# Fitting a minibinder to a cyanobacterial DUF1997 protein

The starting design is a helical minibinder of 63 residues, set against a DUF1997 domain-containing protein from Cyanophyceae.

Target: MDIRFSASLGVDLVVPEQPIHITNYLRQPQRVVNALAASSQIEPMDEDVYRLKMRQLNFMTLCIQPVVDMRVWLMEPATINLKSIACDVRGIDYNRDKFSLDLNGRLSPAQQHGVTYLKGQADLVVQVELPPPFTFMPRPLLETAGNGLLMSVLSTIKQRLMQQLLNDYRNWVALQMENNTPTDPIAVNPLN

Starting design: NKKKKKKKKIAEELIEFNRKMVEKGYSKEEILKFAIRAIKEFFDDDDEEFAEEVLEKTLELVQ

The predicted pose of the binder on its target:
Amino acid sequence: MDIRFSASLGVDLVVPEQPIHITNYLRQPQRVVNALAASSQIEPMDEDVYRLKMRQLNFMTLCIQPVVDMRVWLMEPATINLKSIACDVRGIDYNRDKFSLDLNGRLSPAQQHGVTYLKGQADLVVQVELPPPFTFMPRPLLETAGNGLLMSVLSTIKQRLMQQLLNDYRNWVALQMENNTPTDPIAVNPLN
Amino acid sequence: NKKKKKKKKIAEELIEFNRKMVEKGYSKEEILKFAIRAIKEFFDDDDEEFAEEVLEKTLELVQ
């Protein structure tokens, strides 16, 4: 049985004011990738390509471990984009040729009424061939379970990503302010 | 309420699915394993009455 699961999740978060605007922070895609690593194992593959090894996922009696290759890049002026480019699936009694994963994400700053927001969207689609006995289950019931699993994955990633990203932003600003201290004749570089 | 009506419908669909597994000749162990996993998937601690109904009816089907 070929079945499609999907989930979409938005981000709309107020960014507390800092001496350096978050737009400058978001021009560093690697910082967003590092924040993603808090929820999963991430291995760099190429300059803008990363391998995400997910924890084992359980869909009823099926146990799978997705391994997703993602491209993460800056789109001017300060939008971070993420797109899956390959997916491999590890698990027993599973047809890997019938599994596909399409993940698209973006994250950008916005200004409204003098307040800075962090706005984002993630869209996840999985197509899979399910073996018996799943072929006897009502399709709406399978879709409810599968869509729920995908939403749970996105929600966990969102919560951890936002938490890590905002913390890293504040720390990054603090370091920039130390490094941008006006030069005095006897000033020394205090930190690495 | 609407949430309980949805859970009752899910329970009825799971019982019907388990009946089909019996008709297709799946073993008692396979049917019970699937039923337990489906219960964990669709019901939480607040849904105990529905989870118990699914399990009890499935046990009757595999006798």
């Amino acid at each position: 049985m070929d079945i499609r699961f999907s989930a979409s999740l938005g981000v709309d978060l107020v960014v507390p004011e800092q001496p350096i605007h978050i737009t400058n922070y978001l021009r560093q895609p690697q910082r967003v990738v590092n924040a993603l690593a808090a929820s999963s194992q991430i291995e760099p593959m190429d300059e803008d390509v990363y391998r995400l090894k997910m924890r084992q996922l359980n869909f009823m009696t099926l146990c799978i471990q997705p391994v997703v290759d993602m491209r993460v890049w800056l789109m001017e002026p300060a939008t971070i984009n993420l797109k899956s480019i390959a997916c491999d699936v590890r698990g027993i009694d599973y047809n890997r040729d019938k599994f596909s994963l399409d993940l698209n994400g973006r994250l950008s700053p916005a200004q409204q009424h003098g307040v800075t927001y962090l706005k984002g969207q993630a869209d996840l689609v999985v197509q899979v061939e399910l073996p018996p006995p799943f072929t006897f289950m009502p399709r709406p019931l399978l879709e409810t379970a599968g869509n729920g699993l995908l939403m749970s994955v996105l929600s966990t990633i969102k919560q951890r990503l936002m938490q890590q990203l905002l913390n890293d932003y504040r720390n990054w600003v603090a370091l920039q302010m130390e490094n941008n201290t006006p030069t005095d004749p006897i000033a020394v570089n205090p930190l690495n | 309420n609407k949430k309980k009506k949805k859970k009752k419908k899910i329970a009825e669909e799971l019982i019907e699915f388990n009946r089909k597994m019996v008709e297709k000749g799946y073993s008692k162990e396979e049917i019970l394993k699937f039923a337990i996993r489906a219960i964990k998937e669709f019901f939480d601690d607040d849904d105990e009455e529905f989870a118990e109904e699914v399990l009890e009816k499935t046990l009757e089907l595999v006798q």

The binder's first helix lies along target Pro133, Phe136, Met137 and Leu141. Its second covers much of this greasy patch too, reaching target Ala145 and the loop residues Met60 and Thr61. All structures and binding effects here are model predictions, and experiments might show otherwise. Each variant is made from, and compared with, the best design so far, called the template.

## K24M and F34W

How do K24M and F34W affect the bound state?

Prediction: It is greatly destabilised. In the template, Lys24 rests on target Phe136, and Phe34 on target Thr61, Pro133 and Phe134. The variant finds no reliable placement. Tryptophan may crowd its site, but the substitutions cannot be judged separately.

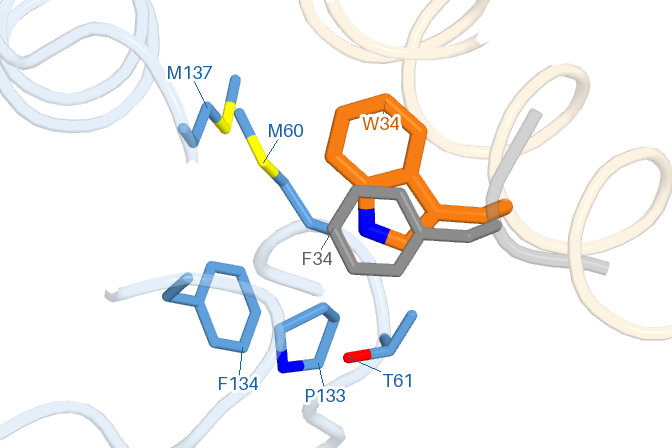
F34W near target Met60, Thr61, Pro133, Phe134 and Met137, with the old side chain gray, the new orange and target residues blue. Dashes in these pictures mark polar contacts in a single prediction; the text counts only contacts that most of the models share.

## K20E, Y26S, F34L and E41R

Do K20E, Y26S, F34L and E41R improve or spoil binding?

Prediction: They spoil it badly, leaving the pose uncertain. Besides two charge reversals, the binder loses the rings of Tyr26 and Phe34, which both cover target Pro133. Smaller side chains plausibly leave it exposed.

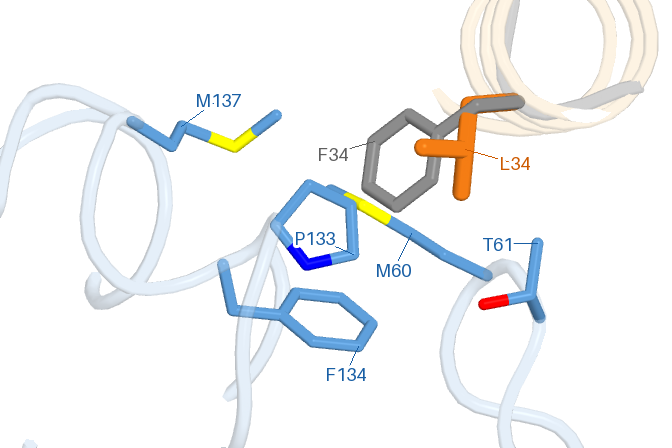
F34L overlaid on the template's pose, near target Thr61, Pro133 and Phe134.

## E13Y, K24P, Y26F and F34P

Is the variant with E13Y, K24P, Y26F and F34P better, worse or the same?

Prediction: Far worse, with no dependable pose. Proline lacks the backbone NH that helices rely on, so it may distort both contact helices.

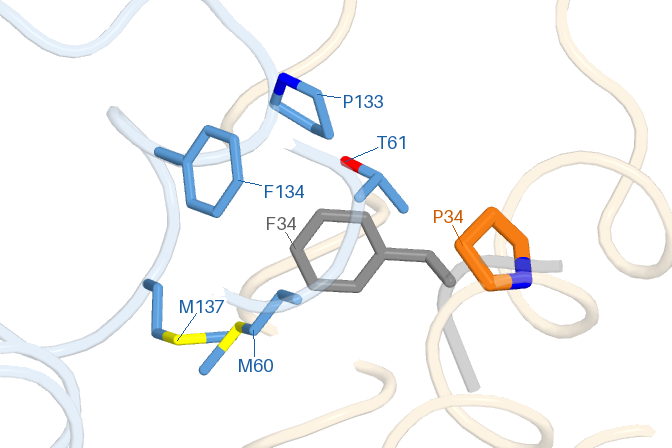
F34P overlaid on the template's pose, near target Thr61, Pro133 and Phe134.

## K24F

What does K24F alone do to the bound state?

Prediction: It destabilises it severely. Lys24 leans on target Phe136, but with phenylalanine there the binder has no convincing placement. A rigid ring probably fits poorly where a flexible chain can bend aside.

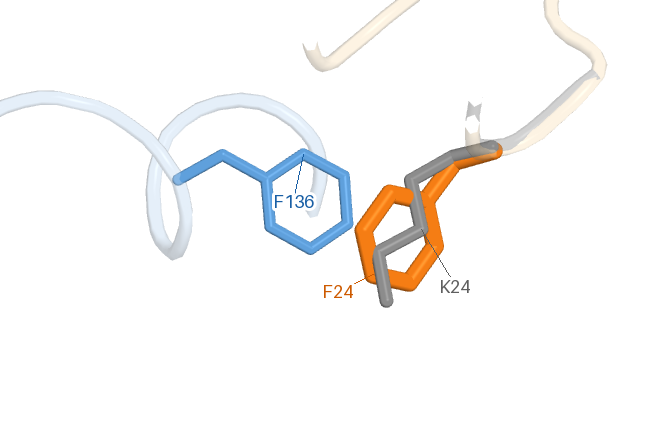
K24F overlaid on the template's pose, beside target Phe136.

## K24A and R37Q

Do K24A and R37Q help or hinder binding?

Prediction: They help, and this variant becomes the template. Ala24 still meets target Phe136, while Gln37 keeps target Met60 but loses Thr61. Shorter, uncharged side chains may suit this nonpolar surface, though either substitution could be responsible.

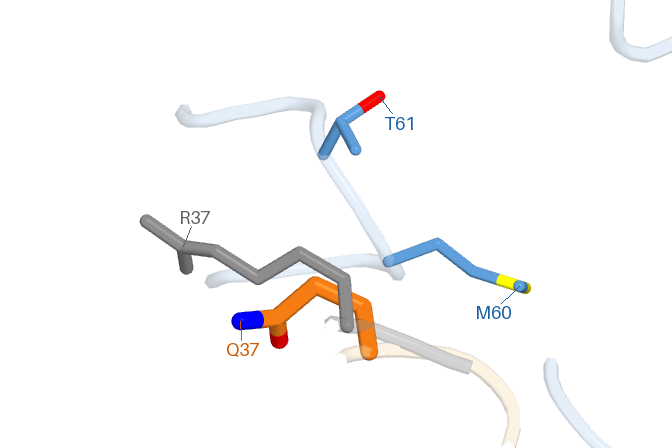
R37Q beside target Met60 and Thr61.

## A24N

How does A24N compare with the template?

Prediction: About the same, so Ala24 stays. Asparagine also touches target Phe136, suggesting room for a modest polar group at this end of the first helix.

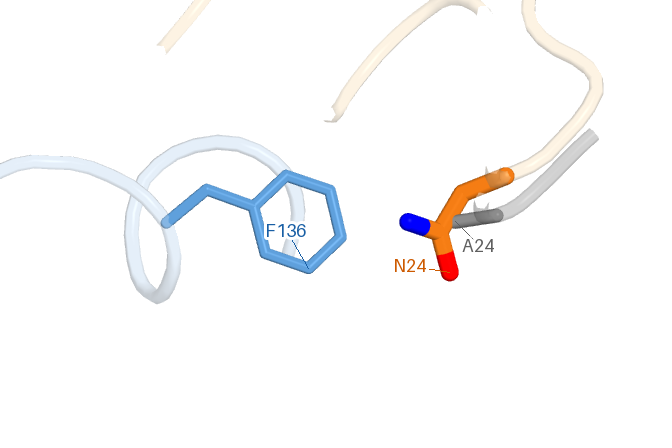
A24N beside target Phe136.

## A11V, A24K, Q37R and L55F

How does the bound state respond to A11V, A24K, Q37R and L55F?

Prediction: It is destabilised. Lys24 keeps the contact with target Phe136, and Arg37 even adds a hydrogen bond to the backbone of target Met60. Restoring these long, charged residues may undo the earlier gain, but Val11 and Phe55, away from the interface, could also disturb the fold.

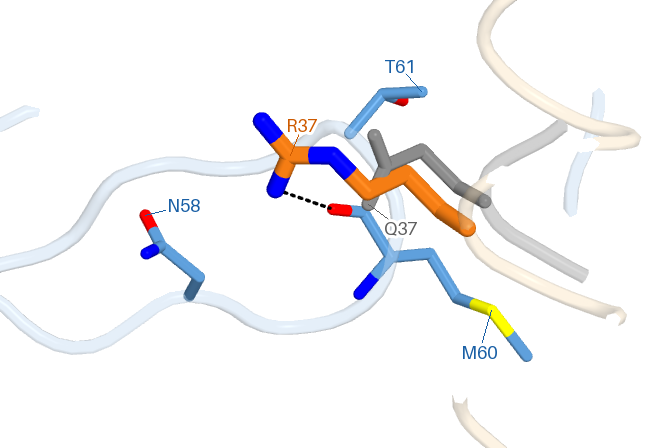
Q37R near target Asn58, Met60 and Thr61.

## Q37K

Does Q37K improve or spoil binding?

Prediction: It seems to do neither, and Gln37 stays. Lysine reaches target Thr61 as well as Met60 without benefit. Positive charge here is apparently no handicap in itself.

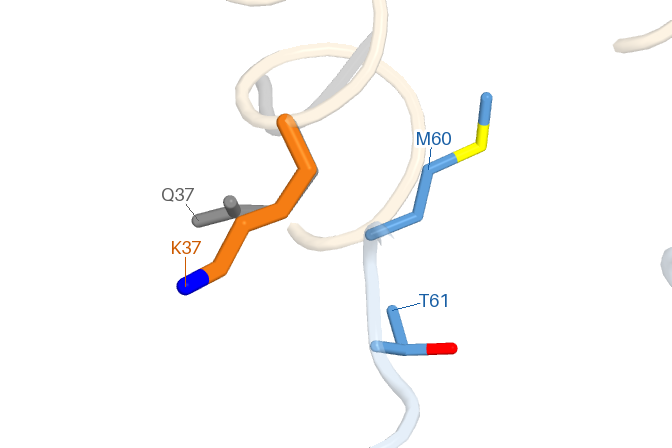
Q37K beside target Met60 and Thr61.

## F17T

Is F17T better, worse or the same for binding?

Prediction: Better, making it the new template. Phe17, in the first helix, lies against target Pro133, Phe136 and Met137. Threonine gives up Pro133 but hydrogen-bonds to the Phe136 backbone, and binder Phe42 now reaches target Met137. The smaller side chain may let the surfaces settle closer.

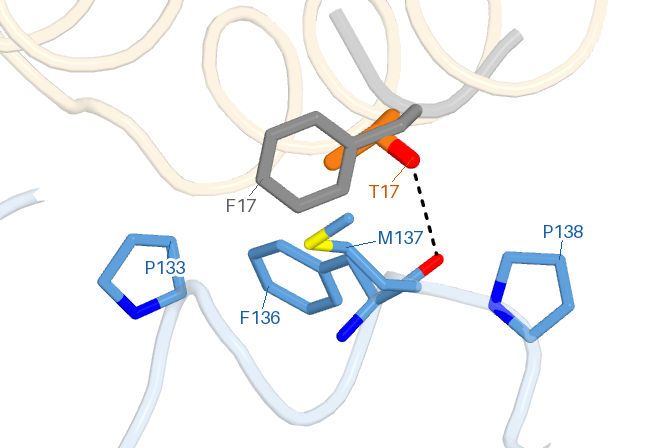
F17T among target Pro133, Phe136, Met137 and Pro138.

## K3H and D46G

What impact do K3H and D46G have on the bound state?

Prediction: It is essentially unaltered, and neither is kept. These positions, in the first helix and a loop, make no lasting target contact before or after.

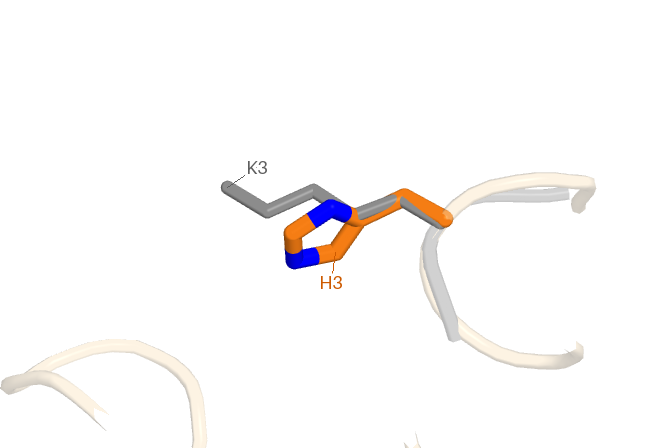
K3H, with no target residue close enough to draw.

## I10L, K33H, Q37I and F42I

Do I10L, K33H, Q37I and F42I strengthen or weaken binding?

Prediction: They weaken it sharply. Ile42 retains target Leu141 but loses the ring's contacts with Met137 and Ala145. Binder residues 34 and 37 leave target Thr61, and Glu41 shifts from target Ala145 to Met60. Leu10 and His33 sit much as their predecessors do, so the trouble may be a poorly seated second helix.

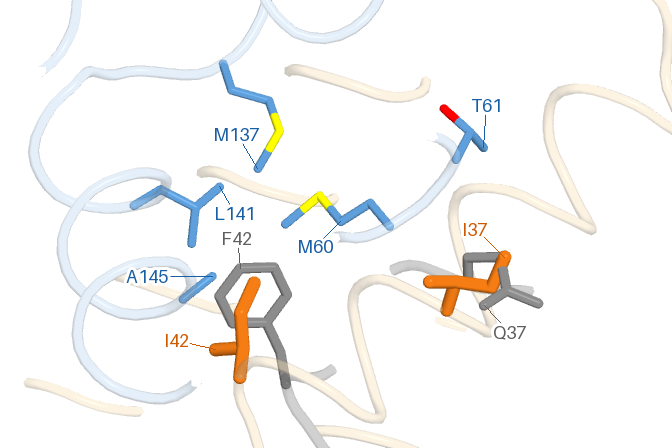
F42I and Q37I with target Met60, Thr61, Met137, Leu141 and Ala145.

## E13W, A24D, F34L and E41Y

How does the variant with E13W, A24D, F34L and E41Y fare?

Prediction: Much worse, without a trustworthy pose. Large rings replace the glutamates touching target Pro138 and Ala145, a negative charge arrives beside target Phe136, and the binder's Phe34 ring goes. Any of these could matter.

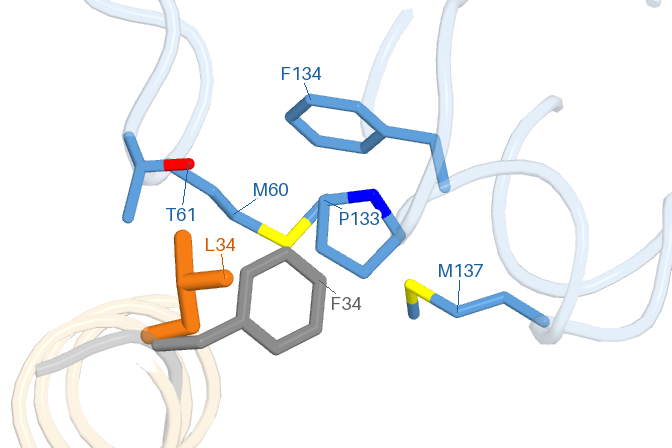
F34L overlaid on the template's pose, near target Thr61, Pro133, Phe134 and Met137.

## K40E

Does K40E change the stability of the bound state?

Prediction: Not appreciably, so Lys40 remains. Neither side chain holds a target contact from this spot on the second helix, which probably explains why reversing the charge matters little.

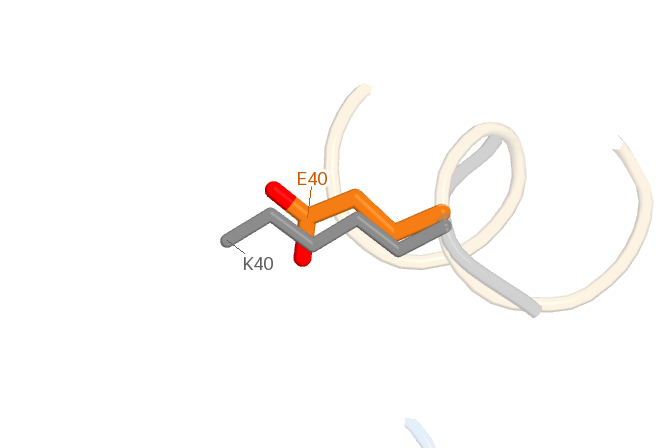
K40E, with no target residue within drawing range.

## I31T

Does I31T tend to improve or spoil binding?

Prediction: Neither, and it is not carried forward. Residue 31, in the second helix, stays off the target. Binder Tyr26 picks up target Pro132, to no evident advantage.

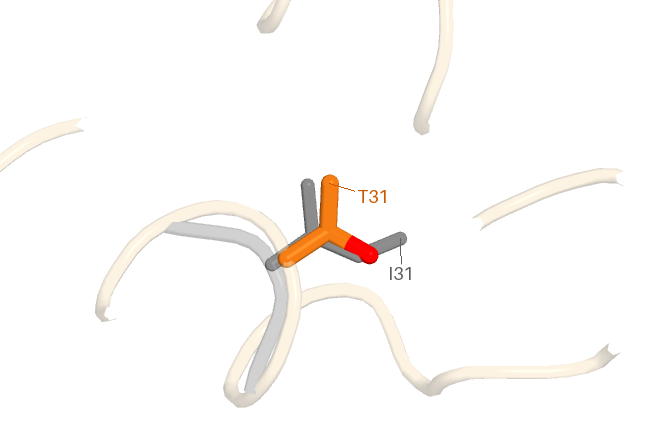
I31T, with no target residue near enough to show.

## K33R, A38T, E41T and F42Y

Is the variant with K33R, A38T, E41T and F42Y better, worse or the same?

Prediction: Better, and all four enter the template. Thr38 presses on target Met60 and Met137, where alanine only grazes Met60. Thr41 trades target Ala145 for Met60. Tyr42 keeps phenylalanine's contacts, adds Met60 and hydrogen-bonds to the backbone of target Leu141. Arg33, like lysine, merely brushes target Thr61. Fuller enclosure of Met60 and the new bond may both contribute, though no substitution is tested alone.

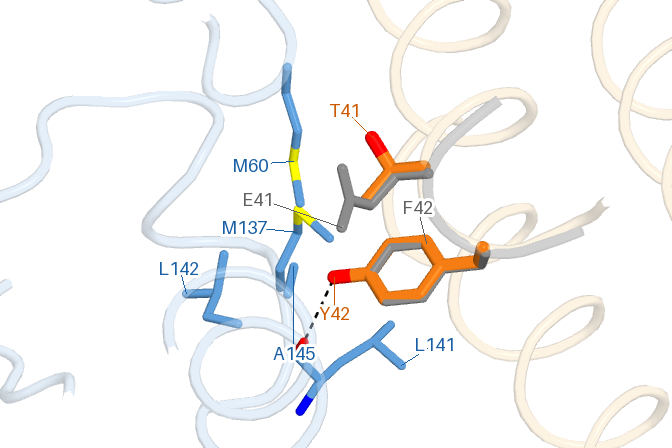
F42Y and E41T with target Met60, Met137, Leu141, Leu142 and Ala145.

## L14A, T17N, K20M and A24V

How do L14A, T17N, K20M and A24V affect the bound state?

Prediction: It is strongly destabilised, and the pose becomes unreliable. Thr17, Lys20 and Ala24 all line target Phe136, so replacing them together may spoil that fit. Shrinking Leu14, which only skims the target, could also loosen the binder's core.

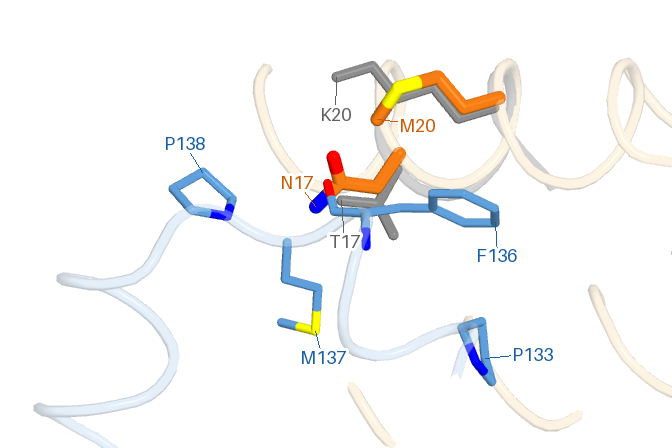
T17N and K20M overlaid on the template's pose, near target Pro133, Phe136, Met137 and Pro138.

## L14R, K20Y, R33M and Q37L

Do L14R, K20Y, R33M and Q37L help or harm binding?

Prediction: They harm it greatly, and no clear pose emerges. Arg14 brings charge near the greasy target Met137 and Leu141, while Tyr20 adds bulk beside target Phe136. Both are plausible causes, but the nonpolar Met33 and Leu37 near target Thr61 cannot be ruled out.

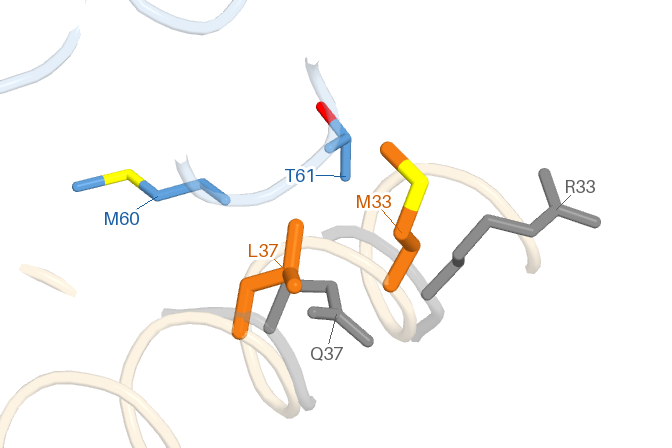
Q37L and R33M overlaid on the template's pose, near target Met60 and Thr61.

## What this target wants

The best design carries F17T, K24A, K33R, R37Q, A38T, E41T and F42Y. It is predicted to bind far better than the start, with a confidently modelled interface.

Final design: NKKKKKKKKIAEELIETNRKMVEAGYSKEEILRFAIQTIKTYFDDDDEEFAEEVLEKTLELVQ

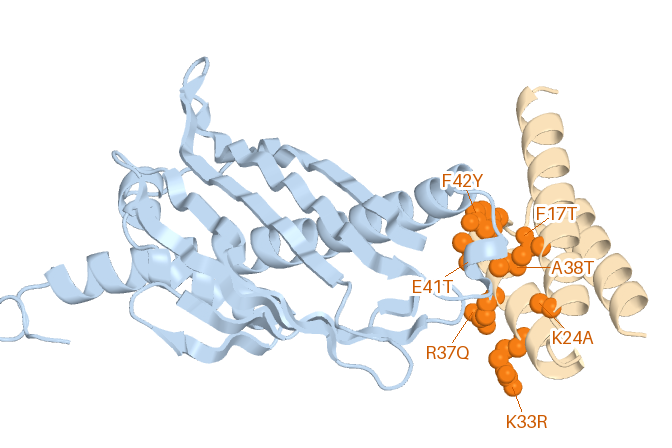
The final complex, with the target pale blue, the binder pale orange and side chains that differ from the start as orange spheres.

The predictions favor compact side chains around target Phe136: threonine at binder position 17, and alanine or asparagine at 24, alongside Lys20 and Met21. They favor keeping the rings of Tyr26 and Phe34 over target Pro133, although these are only ever changed in combination. Ile10 covers target Leu141, and Tyr42 spans target Met60, Met137, Leu141 and Ala145 while offering a hydrogen bond to the backbone. Around target Met60, the favored set is Thr38 and Thr41 with Gln37, where lysine also serves in an earlier template.

The clearest thing to avoid is phenylalanine at 24. Helix prolines, a smaller residue at 42 and charge at 14 are also suspect, on evidence from combined substitutions. Changes confined to positions off the interface bring no predicted gain.